# Reshaping a minibinder interface with Yarrowia lipolytica YAE1

Target, protein YAE1: MSDIWDDEEVRETPSEITRVKRDHSQAGYLAGVTKAKDESLQEGFNAGYPIGGQLGLSIGRIFGYLQGKGLVEEEKQARKELSSTRIFDRQYWTTDAAPTYEGVHPLVKQWENKIDVMKRE

Starting minibinder, 87 residues: MEKIKKILVVAAALHVALEMRDMGYSEEEIIKAAKEFAKKLAEELGVEEELEDPLEAVEEFLKEDELSEERVEEYLEKFAEKLEKNQ

Predicted complex (target, then binder):
């Protein structure tokens, strides 16, 4: 199944990116999601929808960054570590499809931290 | 769990698009990357049949000019509401 992710024709970093990203960074988006999680999200919604959305946005942030920067080896590693089998492993989910963890999924958080370090460089 | 996976795929596709827009990719490149990413993820999660029409709608959304974090969040809320009503 991972053969689909092996796209050897996607290889280069777009040359114009750094000029465009100067002032309207992802910081505003991250702050909004993070603040909702810190302050009131747990009180409002416990169904599956906030969890799926947050998890998806985090995953899309990781892979969007890796693909956009042309970080092919890192993307291959992320696909292995964030596979559906690992993300939905029973250790992370109750029988009622609720997370057993608090905050961001542990495996996803590791990759978000990696992305944050890369962006500071 | 199936609803979580559907929302996850749509949310991930939209954020891939946001990241690539912020990097200066063209609209065509953004749509192609987000669509391919979403299809592969939907297949891996076992929800590809249920997401064929929704992902075409996401493609149409991405073709509109004003892609932003705020519009993505609005889109996800509406998508999640549709999933509840169409159970």
């Amino acid at each position: 199944m991972s053969d689909i992710w092996d796209d050897e024709e996607v290889r280069e970093t777009p040359s114009e990116i750094t000029r465009v990203k100067r002032d309207h960074s992802q910081a505003g988006y991250l702050a909004g999601v993070t603040k909702a999680k810190d302050e009131s999200l747990q009180e409002g919604f416990n169904a599956g929808y906030p969890i799926g959305g947050q998890l998806g946005l985090s995953i899309g942030r990781i892979f969007g960054y890796l693909q956009g920067k042309g970080l092919v080896e890192e993307e291959k590693q992320a696909r292995k570590e964030l596979s559906s089998t690992r993300i939905f492993d029973r250790q992370y989910w109750t029988t009622d499809a609720a997370p057993t963890y608090e905050g961001v999924h542990p495996l996803v958080k590791q990759w978000e931290n990696k992305i944050d370090v890369m962006k500071r460089e | 769990m199936e609803k979580i996976k559907k929302i996850l795929v749509v949310a991930a596709a939209l954020h891939v698009a946001l990241e690539m827009r912020d990097m200066g990719y063209s609209e065509e490149e953004i749509i192609k990357a987000a669509k391919e990413f979403a299809k592969k993820l939907a297949e891996e999660l076992g929800v590809e049949e249920e997401l064929e029409d929704p992902l075409e709608a996401v493609e149409e959304f991405l073709k509109e000019d004003e892609l932003s974090e705020e519009r993505v969040e609005e889109y996800l809320e509406k998508f999640a509401e549709k999933l509840e009503k169409n159970q």

The site centres on a target helix whose exposed face is rich in glycine: G52, G53, G56, G60, G64 and G68. Lacking side chains, these leave the backbone open, with L55, L57, I59, R61, F63 and Y65 along the edges. Binder helix 1 lies along this strip, its N-terminus beside target F88 and W93, while binder helices 2 and 4 flank it. All structures here are computational predictions, and every outcome is calculated from the modelled interface rather than measured.

## 1. I4N

Binder I4, early in helix 1, rests against target F88. The mutant is predicted to bind far worse than the starting design and cannot be placed reliably. A polar amide is probably a poor substitute for hydrocarbon beside this aromatic ring.

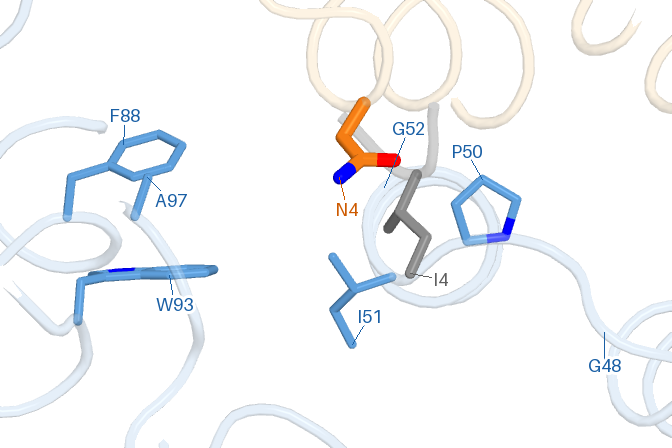
I4N, with the old side chain gray, the new one orange, and target residues including I51, F88 and W93 blue. Each close-up shows one of several predicted models, with close polar atoms joined by dashes; only those that persist from model to model count as bonds in the text.

## 2. A12Y

Midway along helix 1, A12 meets target G56 closely enough for a backbone hydrogen bond. With tyrosine, predicted binding is far worse. No dependable arrangement emerges, plausibly because the ring cannot fit between such closely spaced helices.

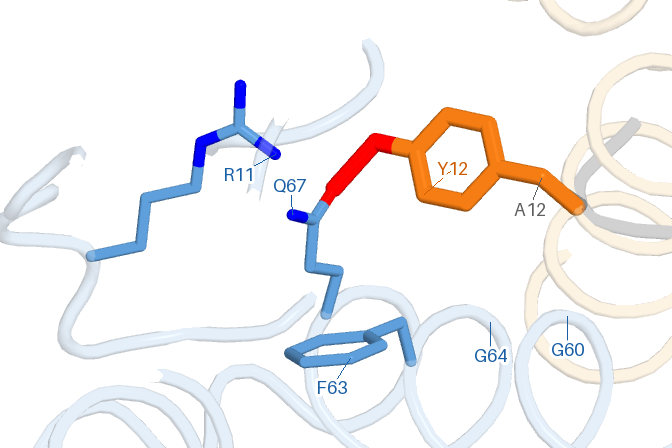
A12Y near target G60, F63 and G64, with the old binder overlaid on the new pose.

## 3. M1D

The binder's first residue touches target F88, W93 and A97. Aspartate here is predicted to bind worse. It makes no lasting contact, and small gains elsewhere do not compensate. A short, charged side chain likely prefers water to this hydrophobic patch.

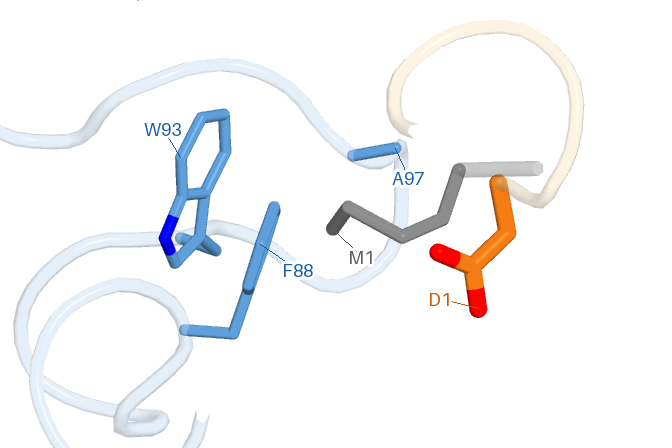
M1D beside target F88, W93 and A97.

## 4. K3M+E73M

Neither K3 in helix 1 nor E73 in helix 4 consistently touches the target. Replacing both leaves predicted binding about the same. The binder shifts, M73 reaches target S40, and binder H15 hydrogen-bonds to target K37, but these contacts bring no net benefit. The starting design remains the current lead.

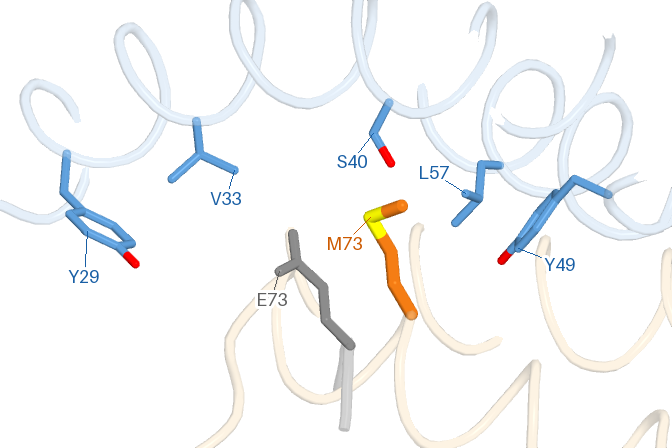
E73M with target Y29, V33, S40 and Y49.

## 5. Y25Q

Y25, in the loop after helix 1, lies against target G68 and hydrogen-bonds to its backbone. This mutant is predicted to bind better and becomes the current lead.

Glutamine keeps both interactions while the binder resettles. Binder I4, I7 and E19 gain target I51, G48 and Y65, respectively, although binder A11 loses contacts and A12 loses its backbone hydrogen bond. The slimmer, flexible side chain may let the helix seat more favorably overall.

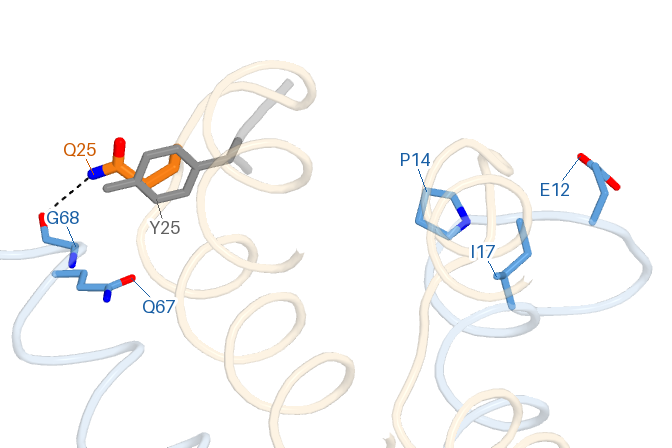
Y25Q beside target Q67 and G68.

## 6. E19T+E44T

E19 in helix 1 touches target R61, G64 and Y65 and forms a salt bridge with K119. E44 in helix 2 has a backbone hydrogen bond with target S84. The pair of threonines is predicted to bind far worse, with no trustworthy placement. Threonine's short reach and lower helix propensity could matter at either position.

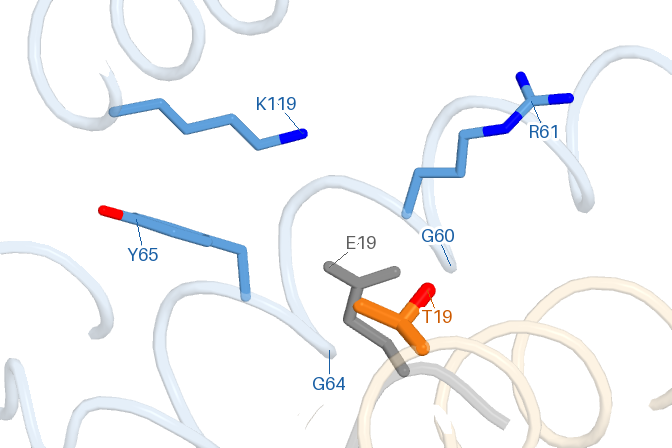
E19T among target R61, G64, Y65 and K119.

## 7. K3M

Binder K3 still has no regular partner on the target. Replaced alone, it gives a mutant that is predicted to bind better, so K3M joins Y25Q in the current lead.

M3 only grazes target G48, while binder H15 gains a hydrogen bond to target Y29, so the benefit may be indirect. Mutant 4 also had M3, but its differences at positions 25 and 73 could have masked the effect.

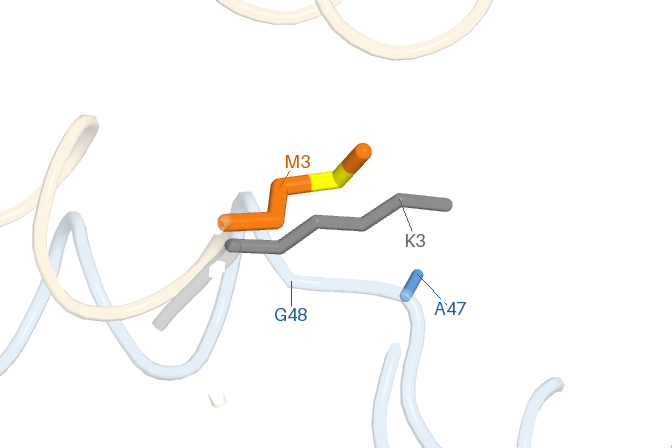
K3M near target A47 and G48.

## 8. H15Q

H15 in helix 1 now contacts target L57 and G60 as well as its hydrogen-bond partner Y29. Predicted binding is worse with glutamine. Q15 touches target L57, G60 and R61 but loses Y29, and as the binder shifts, its E19 loses the salt bridge to target K119. Histidine's flat, polar ring may hold the helix in place better than a flexible amide.

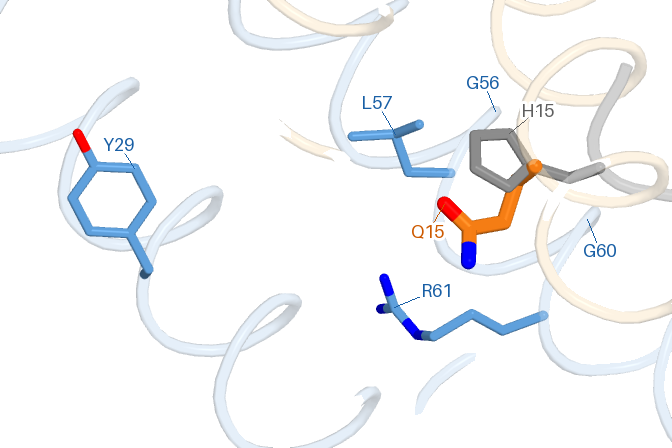
H15Q with target Y29, L57, G60 and R61.

## 9. I4V+E73K

In the current lead, I4 touches target G48, I51 and W93, and E73 leans on target Y29. The mutant is predicted to bind far worse, and its position on the target is uncertain. Trimming a hydrophobic contact and reversing a charge could each contribute, and this pair cannot separate them.

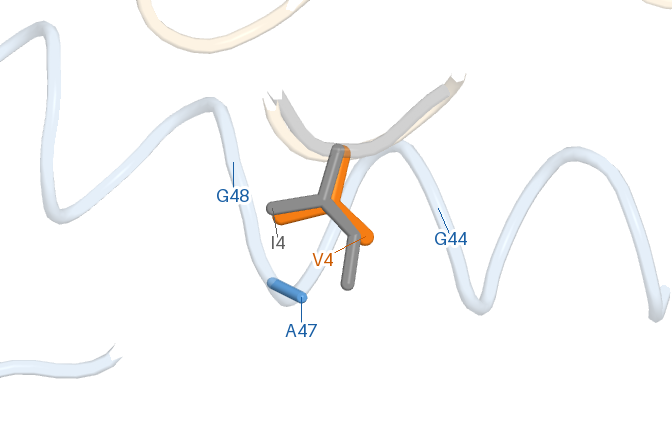
I4V near target G44, A47 and G48, with the old binder superimposed on the new pose.

## 10. M23A

At the end of helix 1, M23 spans target Y65, G68 and K69. Alanine makes little difference to predicted binding and is not retained. Of those partners it keeps only G68, which suggests that methionine's reach at this edge is dispensable.

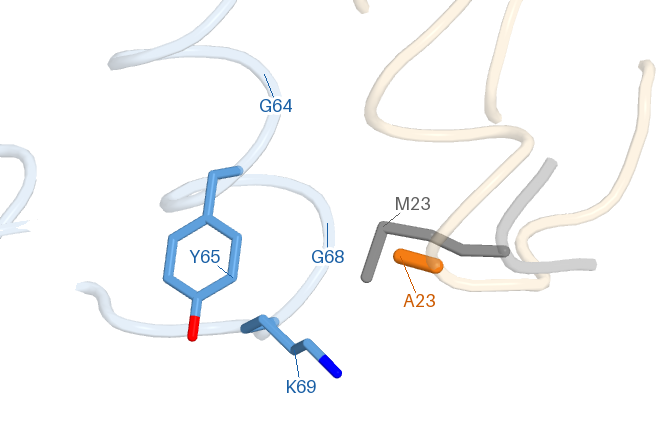
M23A beside target Y65, G68 and K69.

## 11. L8Y+V16L

Both positions face the target from helix 1: L8 meets target L55 and F88, and V16 covers target G60 and G64. Together the replacements are predicted to bind better, and both enter the current lead.

Y8 adds target G56 and I59 to the old contacts, while L16 adds target F63. Either larger side chain might fill spare room beside the glycine strip, though this mutant alone cannot say which matters.

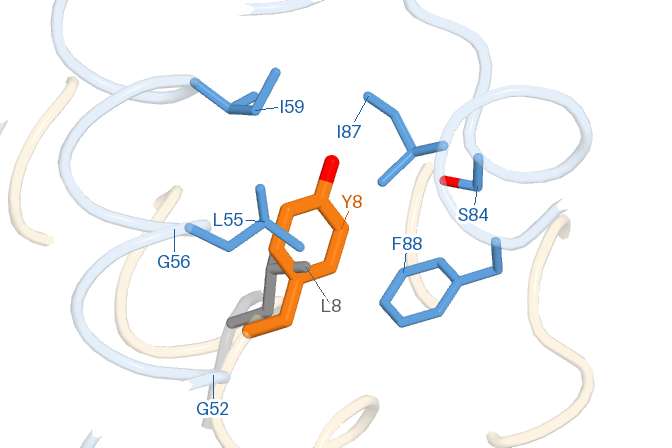
L8Y among target L55, G56, I59 and F88.

## 12. L16V

This reverts binder L16, which touches target G60, F63 and G64, while keeping Y8. Predicted binding is essentially unchanged, although valine loses F63. The previous gain therefore seems to come mainly from Y8, whose broad ring bridges the target helix and F88. The current lead keeps L16.

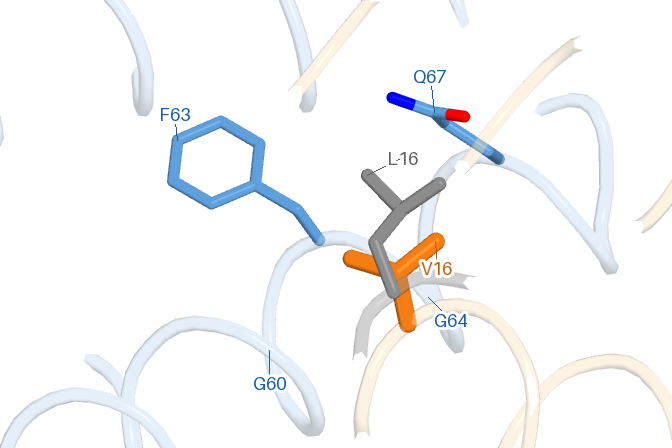
L16V opposite target G60, F63 and G64.

## 13. K5I+E19M

In helix 1, K5 lies against target F88, and E19 against target R61, G64 and Y65. The mutant is predicted to bind about as well as the current lead and is not carried forward. Both new side chains keep these partners, suggesting that hydrocarbon contact matters more here than charge.

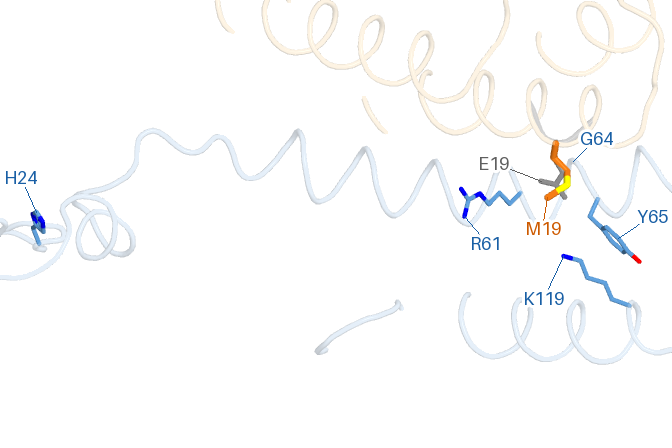
E19M with target R61, G64, Y65 and K119.

## 14. M23L+L45F

Binder M23 contacts target Y65, G68 and K69, while L45 in helix 2 contacts target S84 and F88. Predicted binding becomes far worse.

Both replacements keep their partners, but binder I4 loses target W93 and A97, and binder E19 loses target R61. Since position 23 tolerates alanine, crowding by F45 is a reasonable suspect, though branched L23 may also contribute.

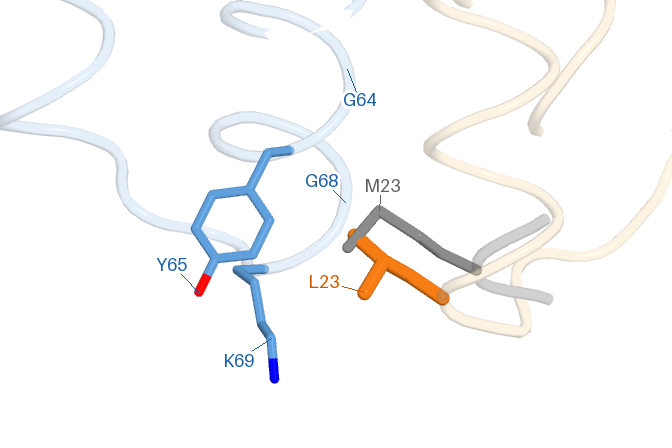
M23L near target Y65, G68 and K69.

## 15. L16V+E44D

Binder L16 covers target G60, F63 and G64, and binder E44 hydrogen-bonds to both the backbone and side chain of target S84. No appreciable change in binding is predicted, so the current lead stands. V16 again loses F63, and the shorter D44 only brushes S84. Those hydrogen bonds appear dispensable, although a new salt bridge from binder E69 to target R22 may compensate.

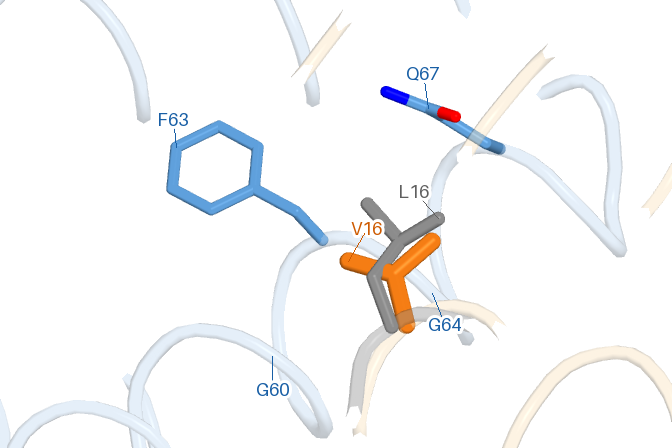
L16V with target G60, F63, G64 and Q67.

## 16. I4V

Binder I4 now nestles among target G48, I51, F88, W93 and A97. Valine alone is predicted to bind worse. One carbon shorter, it loses I51 and A97, so this pocket seems to need enough bulk as well as hydrophobicity.

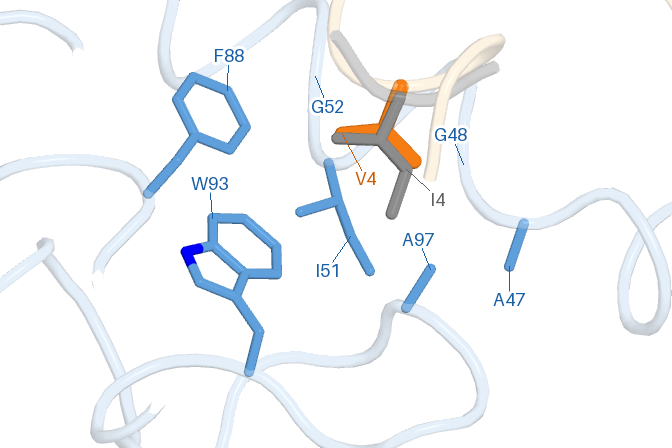
I4V among target G48, I51, F88, W93 and A97.

## 17. A11L

A11 in helix 1 sits over target G53 and G56. With leucine, the binder is predicted to bind worse. L11 reaches target Y29 but leaves G56, and binder E77 and A80 in helix 4 lose target Y49. The extra bulk probably disturbs a close fit against the glycines.

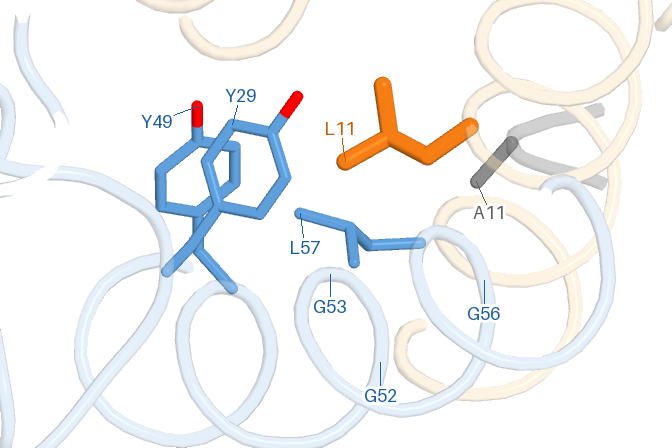
A11L with target Y29, Y49, G53 and G56.

## 18. E81K

E81 in helix 4 has no persistent target contact. Reversing its charge makes predicted binding worse. K81 also stays clear of the target, yet the binder shifts and its I4 loses target I51 and A97. Local contacts do not explain this result.

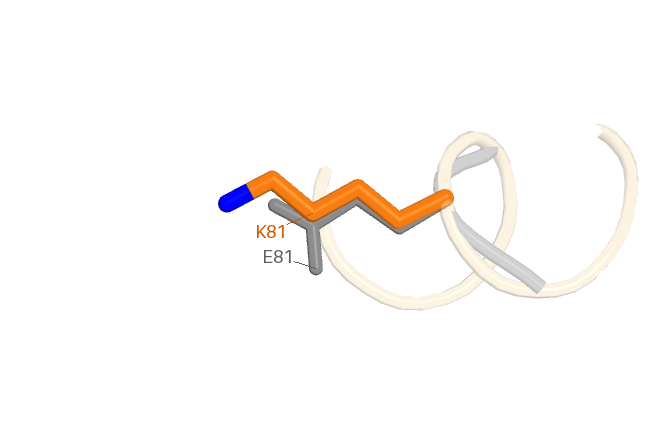
E81K, with the old binder overlaid on the new pose and no target residue near enough to draw.

## The final design and what the target favors

The best design is mutant 11, carrying K3M+L8Y+V16L+Y25Q. It is predicted to bind far better than the start, and its interface is modelled with confidence.

Final sequence: MEMIKKIYVVAAALHLALEMRDMGQSEEEIIKAAKEFAKKLAEELGVEEELEDPLEAVEEFLKEDELSEERVEEYLEKFAEKLEKNQ

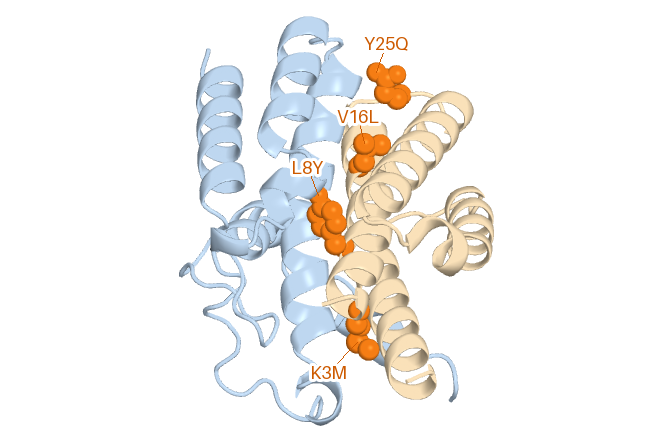
The final complex, with the target pale blue, the binder pale orange, and side chains that differ from the start as orange spheres.

The predictions favor a helix lying close along the target's glycine strip, with small residues at binder positions 11 and 12. Around target F88 and W93 they favor well-fitted hydrophobic surface: methionine at binder position 1, isoleucine at 4 and tyrosine at 8. Methionine at 3, histidine at 15 and glutamine at 25 are also preferred, perhaps for how they seat the helix.

There is more latitude elsewhere on the binder. Position 16 takes valine or leucine, and 23 methionine or alanine. In the pairs tested, 5 accepts isoleucine, 19 methionine and 44 aspartate.

The models argue against polar replacements at 1 and 4, a shorter side chain at 4, bulk at 11 or 12, and lysine at 81. They also disfavor E19T+E44T, I4V+E73K and M23L+L45F, although each replacement's share in those losses is unresolved.